# Mutating a minibinder against 2-iminobutanoate/2-iminopropanoate deaminase

The target is 2-iminobutanoate/2-iminopropanoate deaminase, an enzyme that hydrolyses reactive imine intermediates of amino acid metabolism. The site, formed mostly by loops, faces an 80-residue minibinder.

Target sequence: MKTVINTNNAPAPIGPYSQAIRAGNFLFASGQIAINPANGELVLDDIKTETKQVMENINAILTEAGIDFSHIVKTSIFLKDMQNFALVNEVYGTYFSDNFPARETVQVAALPKNVNVEITVTAFKP

Starting binder sequence: MTITYETDSLADLHAAFDDAIVEARERLRDDDYTEVPTPPAGGAPSVLYFDKDGNLLAEADASSFFPGGELRYRLELIFN

In silico complex, binder last:
Amino acid sequence: MKTVINTNNAPAPIGPYSQAIRAGNFLFASGQIAINPANGELVLDDIKTETKQVMENINAILTEAGIDFSHIVKTSIFLKDMQNFALVNEVYGTYFSDNFPARETVQVAALPKNVNVEITVTAFKP
Amino acid sequence: MTITYETDSLADLHAAFDDAIVEARERLRDDDYTEVPTPPAGGAPSVLYFDKDGNLLAEADASSFFPGGELRYRLELIFN
């Protein structure tokens, strides 16, 4: 069964996609960028603050689905500049304690709104 | 320069986004630009305009937010 996950605590979809889809025991979340959902403003002051907003948007989606970061099995990190990896990784790591998800990190030519970080997650909760 | 439009209508947002693309193309008509739409992996839709050297000339950005808990949409057309 496929169920749409939707929360006002993360940016709402404005195209043909959902914030996340639950399919059986799996959750598939759309990639998140550093938009503050309360005011629609980008949070780009510095890379660590940007990454924190991304992770908080992910947290809001997970919370709406009744799960948390411990249920994430896969992350994909998209960076405009790979030189930011160490700082992004530092913030990202604070959201996990053990049994870390599988992950790839890649540099891309462009991201929406010319942001520096986008992160996508897949979760599993039996 | 930033041109901003806000609405509570998704249809009006889409129309404004299309108008912004037309405006960007017209304003940049004398530039040798590349138009790069939002990546398919998700995120807030945007179209970015680069010159041949990779400098960002303009962007059309659509977004959503919840001022006071109610869904609103914003279009920004930004020229650098």
């Amino acid at each position: 069964m496929k169920t749409v996950i939707n929360t006002n605590n993360a940016p709402a979809p404005i195209g043909p996609y959902s914030q996340a889809i639950r399919a059986g025991n799996f959750l598939f979340a759309s990639g998140q960028i550093a938009i503050n959902p309360a005011n629609g403003e980008l949070v780009l002051d510095d890379i660590k603050t940007e990454t924190k907003q991304v992770m908080e948007n992910i947290n809001a989606i997970l919370t709406e689905a009744g799960i948390d970061f411990s249920h994430i099995v896969k992350t994909s990190i998209f960076l405009k500049d790979m030189q930011n990896f160490a700082l992004v990784n530092e913030v990202y790591g604070t959201y996990f304690s053990d049994n870390f998800p599988a992950r790839e990190t890649v540099q891309v030519a462009a991201l929406p709104k010319n942001v520096n970080v986008e992160i996508t997650v897949t979760a599993f909760k039996p | 320069m930033t041109i901003t439009y806000e609405t509570d209508s998704l249809a009006d947002l889409h129309a404004a986004f299309d108008d912004a693309i037309v405006e960007a193309r017209e304003r940049l008509r004398d530039d040798d630009y590349t138009e790069v739409p939002t990546p398919p992996a998700g995120g807030a839709p945007s179209v970015l305009y680069f010159d041949k050297d990779g400098n960002l000339l303009a962007e059309a950005d659509a977004s959503s937010f919840f001022p006071g808990g109610e869904l609103r949409y914003r279009l920004e057309l930004i020229f650098n």

All structures and binding outcomes here are computational predictions, not measurements. Each mutant is built from and compared with the reference, the best design so far. Mutations are always in the binder.

## Ala41→Val/Leu48→Arg/Arg74→Val

Loop residue Ala41 grazes target Gly31 and Glu118. On the strands, Leu48 rests against target Asn114, while Arg74 hydrogen-bonds to the target's Asn39 backbone and forms a salt bridge with its Glu41. The modelled interaction gets much weaker. No reliable pose emerges, though valine cannot supply arginine's polar bonds, one possible cause.

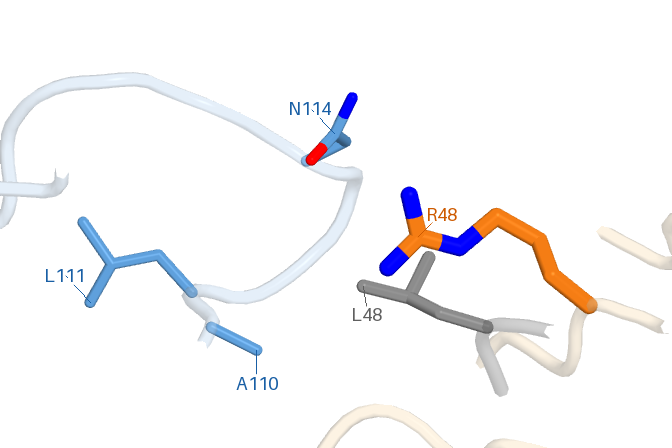
Leu48→Arg beside target Ala110, Leu111 and Asn114, with the old side chain gray, the new one orange and target residues blue. These views use one predicted model apiece and draw its polar contacts as dashes; a bond that most other predictions lack is treated as absent in the text.

## Leu71→Phe/Arg74→Leu

Leu71, in a loop, brushes target Ala12, and Arg74 pairs with target Glu41. The modelled interface deteriorates. The binder's placement is uncertain, but losing the salt bridge is again a plausible cost.

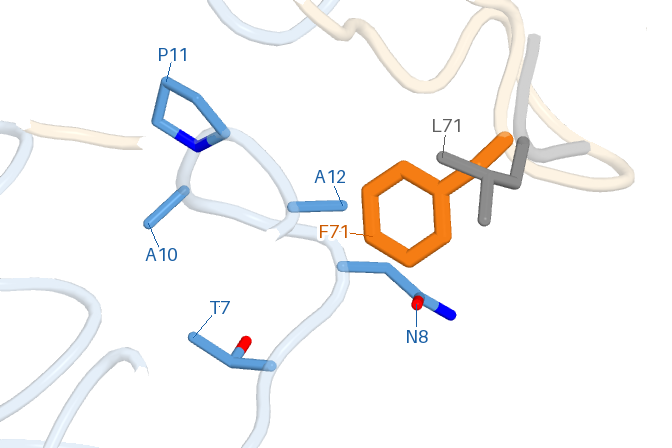
Leu71→Phe near target Asn8, Pro11 and Ala12.

## Asp61→Asn/Pro67→Lys

Strand residue Asp61 lies against target Lys113, and loop residue Pro67 skims target Ala38. The modelled interaction weakens. Asn61 keeps its contact, Lys67 finds no partner, and neighbouring Phe65 and Phe66 lose some packing. Removing a negative charge beside lysine, or a proline that stiffens the loop, could be responsible.

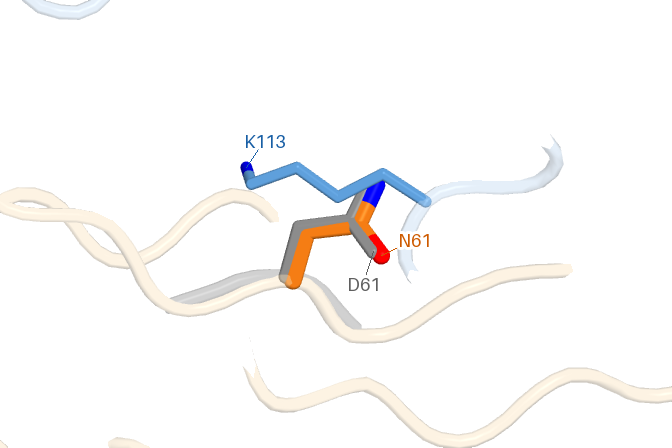
Asp61→Asn next to target Lys113.

## Phe66→Tyr/Leu71→Phe

Phe66 sits in a loop against target Asn8, Ala12 and Pro37, with a backbone hydrogen bond to Pro37. Leu71 lightly meets target Ala12. The modelled interface deteriorates. Tyr66 gains a hydrogen bond to Asn8 but gives up packing with Ala12 and Pro37, while Phe71 settles against Ala12. The new bond may not repay that rearrangement.

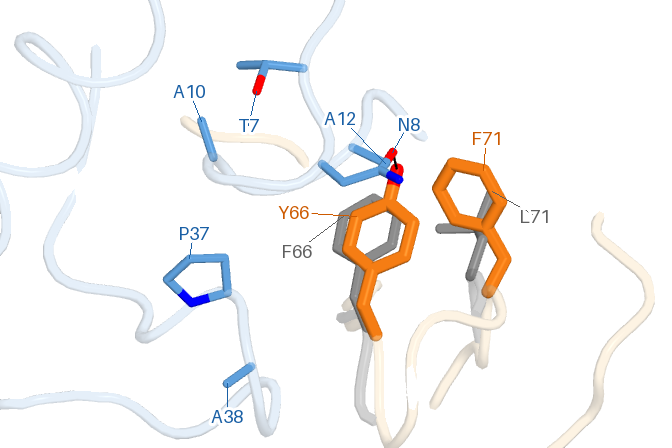
Phe66→Tyr/Leu71→Phe among target Asn8, Ala12 and Pro37.

## Val22→Ala/Pro40→Glu/Glu59→Gln

Helix residue Val22 and loop residue Pro40 have no lasting target contact, and strand residue Glu59 grazes target Lys113 and Asn114. The modelled interaction gets stronger, and this mutant becomes the reference. Glu40 reaches target Tyr17, and Leu48 now also meets target Lys113. The longer side chain at 40 may extend the interface, although no mutation is isolated.

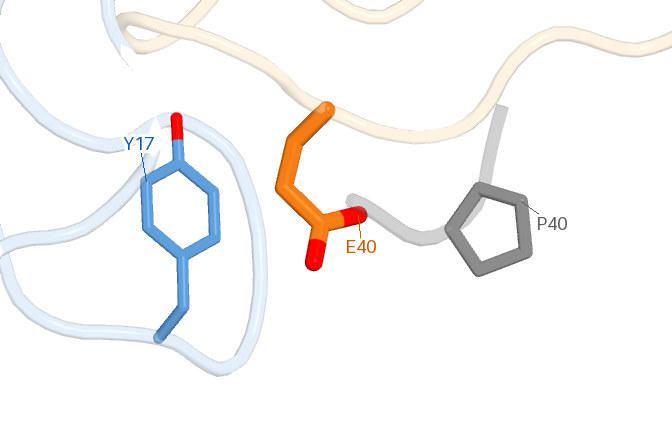
Pro40→Glu by target Tyr17, with the old binder superimposed on the new pose.

## Ser46→Asp/Phe66→Ile

Strand residue Ser46 hydrogen-bonds to the backbone of target Lys113, and Phe66 covers target Asn8 and Ala12. The modelled interface deteriorates sharply, leaving no dependable pose. Aspartate may fit poorly against the backbone, or branched isoleucine may be a poor substitute for a flat ring.

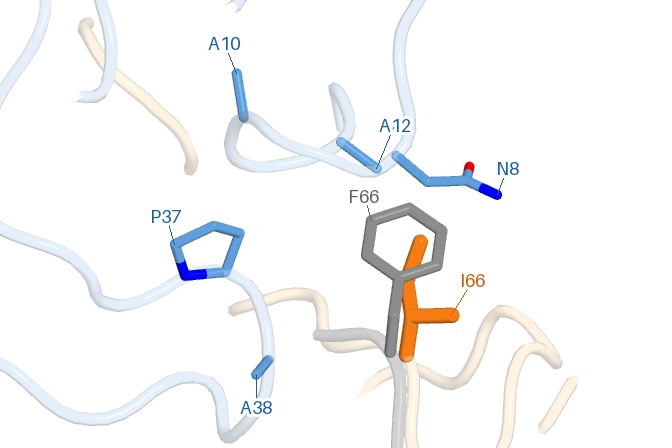
Phe66→Ile near target Asn8, Ala12 and Pro37.

## Pro45→Ser/Ala60→Ile/Phe66→Arg

On the strands, Pro45 touches target Ile14 and Ala60 makes no target contact. Phe66 lies against target Asn8 and Ala12. The modelled interface improves, and all three mutations enter the reference.

Ser45 still meets Ile14. Arg66 leaves Ala12 but adds hydrogen bonds to Asn8 and the target's Ala38 backbone. Elsewhere, Thr38 reaches target Ala110 and Glu76 forms a salt bridge with target Lys113, while Ser46, Leu48 and Leu56 lose some packing. This mutant alone cannot show which mutation helps.

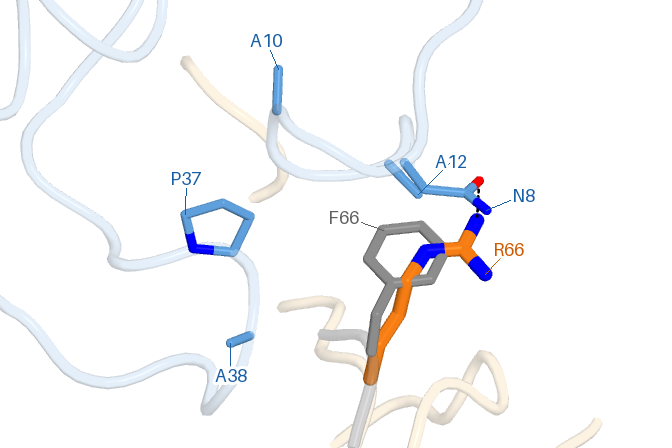
Phe66→Arg alongside target Asn8, Pro37 and Ala38.

## Leu10→Phe/Glu40→Leu/Tyr73→Trp

Helix residue Leu10 and strand residue Tyr73 both contact target Ile14, while Glu40 meets target Tyr17. The modelled interaction becomes far weaker. The larger rings still touch Ile14 and Leu40 adds target Gly15, but binder His14 loses its hydrogen bond to the Ile14 backbone. Crowding around the isoleucine is a likely explanation.

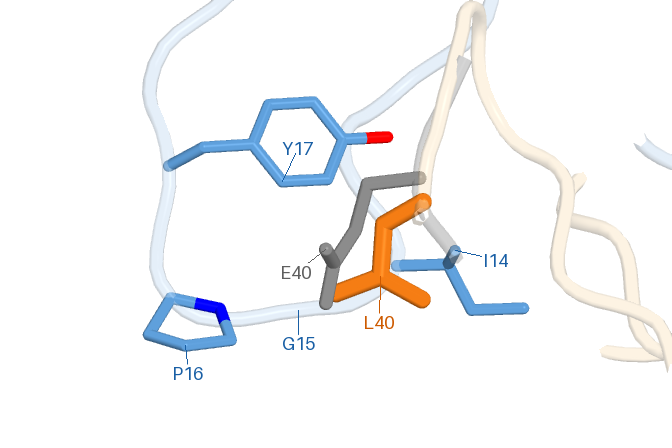
Glu40→Leu beside target Gly15 and Tyr17.

## Leu56→Ala/Arg66→Gln

Loop residue Leu56 brushes target Asn114, and Arg66 hydrogen-bonds to target Asn8, Pro37 and Ala38. The modelled interaction gets weaker. Ala56 loses contact, and of those bonds Gln66 keeps only the one to Pro37. Glutamine may fall short because it offers neither arginine's extra bonds nor phenylalanine's packing with target Ala12.

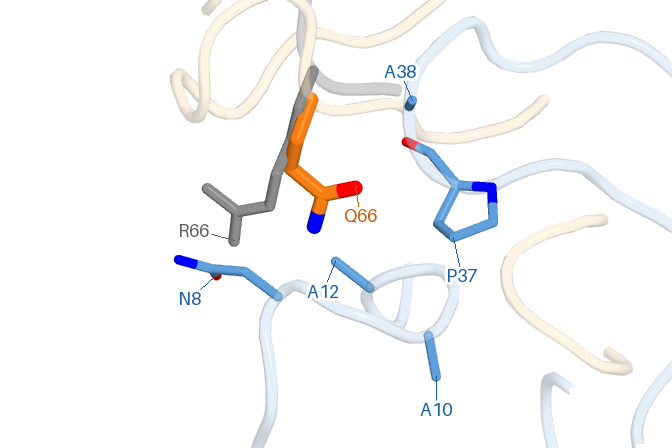
Arg66→Gln near target Asn8, Pro37 and Ala38.

## Ala41→Leu/Gly42→Met/Ala44→Leu

Ala41 nestles against target Pro112 and Glu118, Gly42 makes a backbone hydrogen bond with target Gly31, and Ala44 touches target Lys113. The modelled interface deteriorates greatly. Leu41 shifts to target Ser30, Met42 to Pro16 and Leu44 loosely to Ile14, and the Gly31 bond disappears. This stretch probably lies too close to the target for so much bulk.

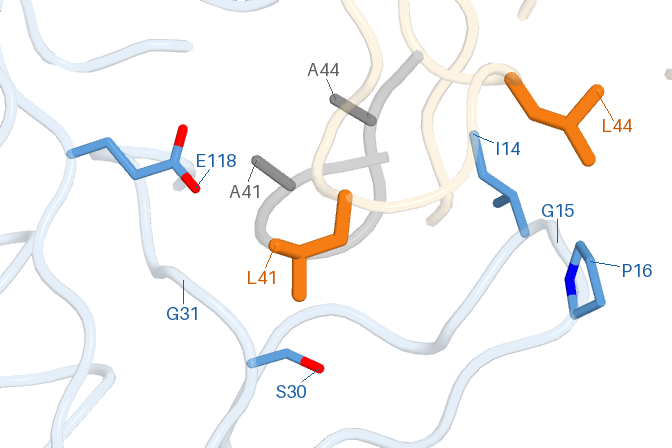
Ala41→Leu/Ala44→Leu near target Ile14, Ser30 and Glu118, with the old binder superimposed on the new pose.

## Leu56→Ile/Asp61→Tyr/Phe65→Tyr

Leu56 skims target Asn114, Asp61 contacts target Lys113, and strand residue Phe65 lies over target Asn39 and Gly40. The modelled interaction gets much weaker. No trustworthy pose is available to explain it, though the lost charge at 61 and the added hydroxyl at 65 are candidates.

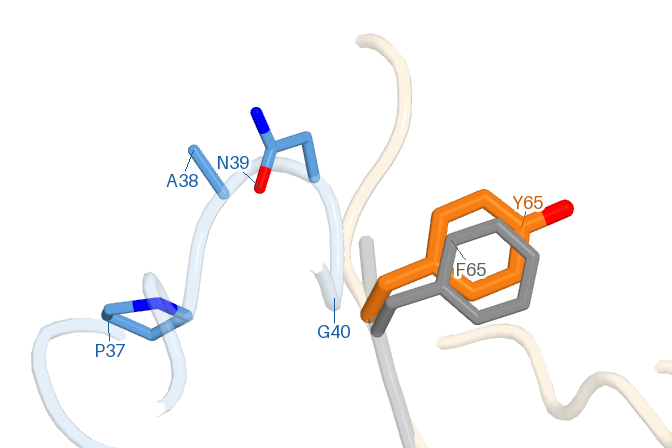
Phe65→Tyr by target Asn39 and Gly40.

## Thr38→Leu/Phe65→Tyr/Arg74→Glu

Strand residue Thr38 rests against target Ala110, Leu111 and Pro112. Phe65 covers target Asn39 and Gly40, and Arg74 pairs with target Glu41. The modelled interface deteriorates. Leu38 and Tyr65 keep their partners, but the salt bridges from positions 74 and 76 both vanish. Glu74 probably repels the glutamate that arginine attracted.

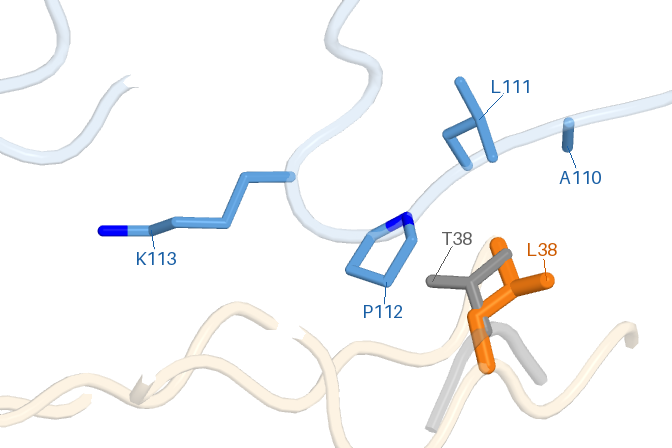
Thr38→Leu against target Ala110, Leu111 and Pro112.

## Leu48→Ile/Asp61→Ser

Leu48 contacts target Asn114, and Asp61 contacts target Lys113. The modelled interaction weakens. Both replacements keep those partners and Gln59 joins in at Lys113, but Ser63 loses its hydrogen bond to that lysine. Aspartate may help hold the lysine in place.

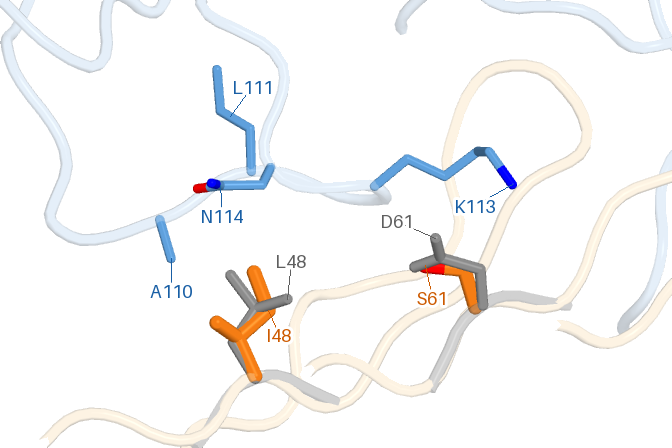
Leu48→Ile/Asp61→Ser beside target Lys113 and Asn114.

## Leu13→Phe/Ala41→Ser/Asp61→Pro

Helix residue Leu13 meets target Ile14, Ala41 meets target Pro112 and Glu118, and Asp61 meets target Lys113. The modelled interface deteriorates severely, and the pose is unresolved. Proline could disrupt the strand, while the other mutations could crowd close contacts.

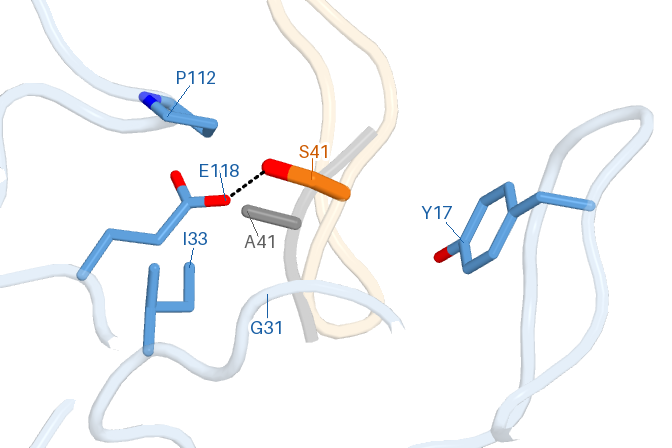
Ala41→Ser near target Gly31, Pro112 and Glu118.

## Thr38→Val/Leu56→Tyr/Arg74→Gln

Thr38 lies along target Ala110 to Pro112, Leu56 grazes target Asn114, and Arg74 pairs with target Glu41. The modelled interaction gets weaker. Val38 preserves the packing, Tyr56 finds no partner, and the salt bridges from 74 and 76 are lost. A polar but neutral residue seems insufficient at 74.

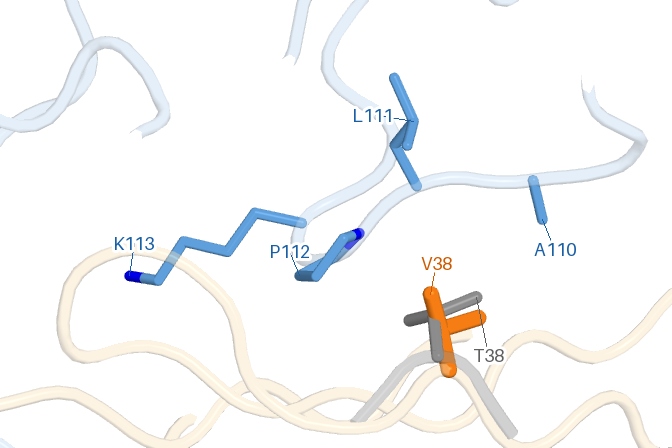
Thr38→Val beside target Ala110, Leu111 and Pro112.

## Ala41→Gly/Leu56→Ile

Ala41 fits against target Pro112 and Glu118, while Leu56 brushes target Asn114. The modelled interaction is essentially unchanged, so the reference stays. Gly41 makes looser contact and Ile56 makes firmer contact. Both may be tolerated, or their effects may cancel.

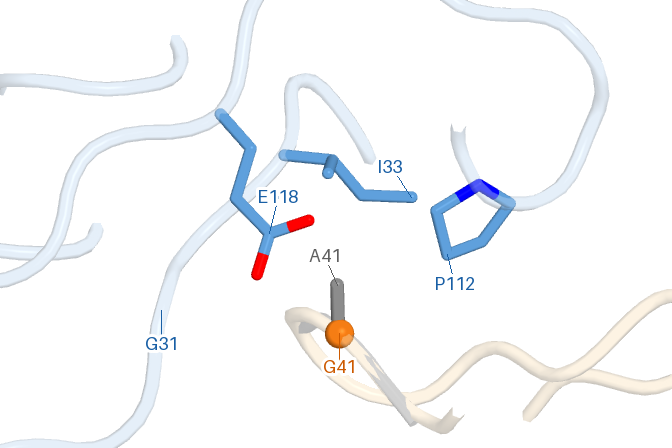
Ala41→Gly among target Gly31, Ile33, Pro112 and Glu118.

## Ile60→Ala/Arg66→Phe

These mutations restore two starting residues. Ile60 has no target contact, and Arg66 hydrogen-bonds to target Asn8, Pro37 and Ala38. The modelled interface improves, making this the reference. Phe66 keeps the Pro37 backbone bond and regains Ala12, while Leu56 returns to target Asn114. Ring packing may outweigh arginine's extra bonds, though Ala60 could also contribute.

Only Pro45→Ser now remains from the earlier Pro45→Ser/Ala60→Ile/Phe66→Arg mutant, which points to it as the source of that gain. The contacts do not show why.

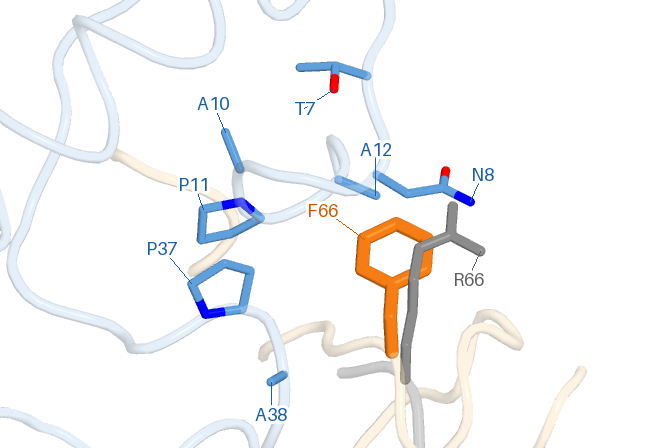
Arg66→Phe by target Asn8, Ala12 and Pro37.

## Leu13→Ala/Leu48→Ala/Phe65→Tyr

Leu13 contacts target Ile14, Leu48 contacts target Asn114, and Phe65 covers target Asn39 and Gly40. The modelled interaction becomes much weaker. Tyr65 keeps its partners, but neither alanine reaches the target, and Leu56 leaves Asn114. New contacts from Glu40 and Gly43 apparently cannot make up for the lost leucine packing.

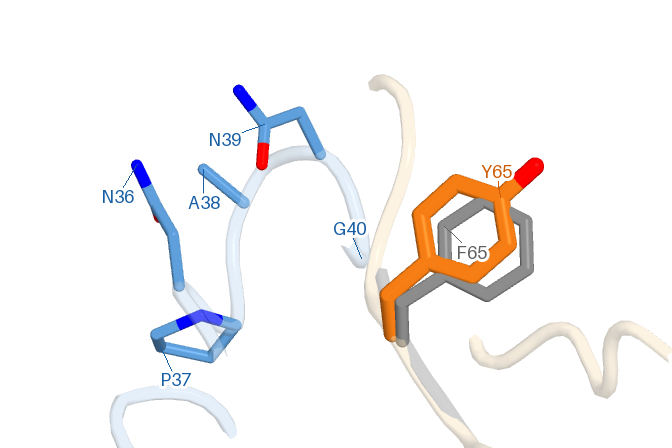
Phe65→Tyr alongside target Ala38, Asn39 and Gly40.

## Thr38→Glu/Phe65→Leu/Glu76→Ala

Thr38 lies against target Ala110 to Pro112, Phe65 spans target Asn39 and Gly40, and strand residue Glu76 pairs with target Lys113. The modelled interface deteriorates markedly. Glu38 trades its packing for a hydrogen bond to the Lys113 backbone, Leu65 retains only Asn39, and the salt bridge goes. Binder Gly42 also loses its bond to target Gly31, so the cost is probably shared.

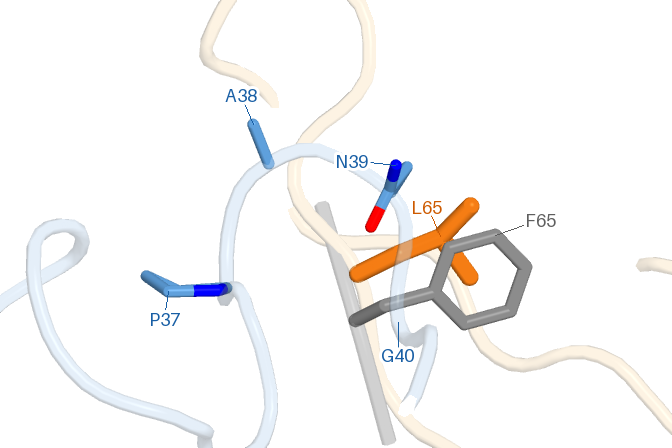
Phe65→Leu near target Asn39 and Gly40.

## What the predictions favor

The best design is the reference produced by Ile60→Ala/Arg66→Phe. It differs from the start by Val22→Ala/Pro40→Glu/Pro45→Ser/Glu59→Gln, and its modelled interaction is far stronger, with a confidently predicted interface.

Final binder sequence: MTITYETDSLADLHAAFDDAIAEARERLRDDDYTEVPTPEAGGASSVLYFDKDGNLLAQADASSFFPGGELRYRLELIFN

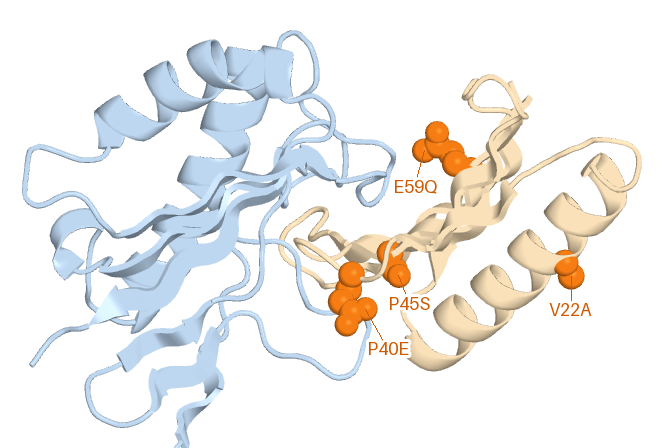
The final complex, with the target pale blue, the binder pale orange and side chains that differ from the start as orange spheres.

Most mutations were tested in groups, so these preferences are inferences. Around target Ile14, the predictions favor Leu10, Leu13 and Tyr73 at their present sizes, with His14 bonding to the target backbone. Phe65 suits target Asn39 and Gly40, and Phe66 suits target Asn8 and Ala12. Thr38 and Leu48 supply packing along the target's Ala110 to Asn114 loop, where Ser46 bonds to the backbone.

Charge appears to matter at two places. Arg74 complements target Glu41, while Asp61 and Glu76, together with Ser63, attend target Lys113. Every mutant replacing Arg74 or Asp61 has a weaker modelled interaction.

In the binder loop that reaches target Tyr17 and Gly31, the predictions favor Glu40, alanine or glycine at 41, and Gly42, followed by Ala44 and Ser45. They argue against adding bulk at 41 to 44 or around target Ile14, trimming the contacting leucines, removing complementary charges, and giving up close packing for an extra hydrogen bond.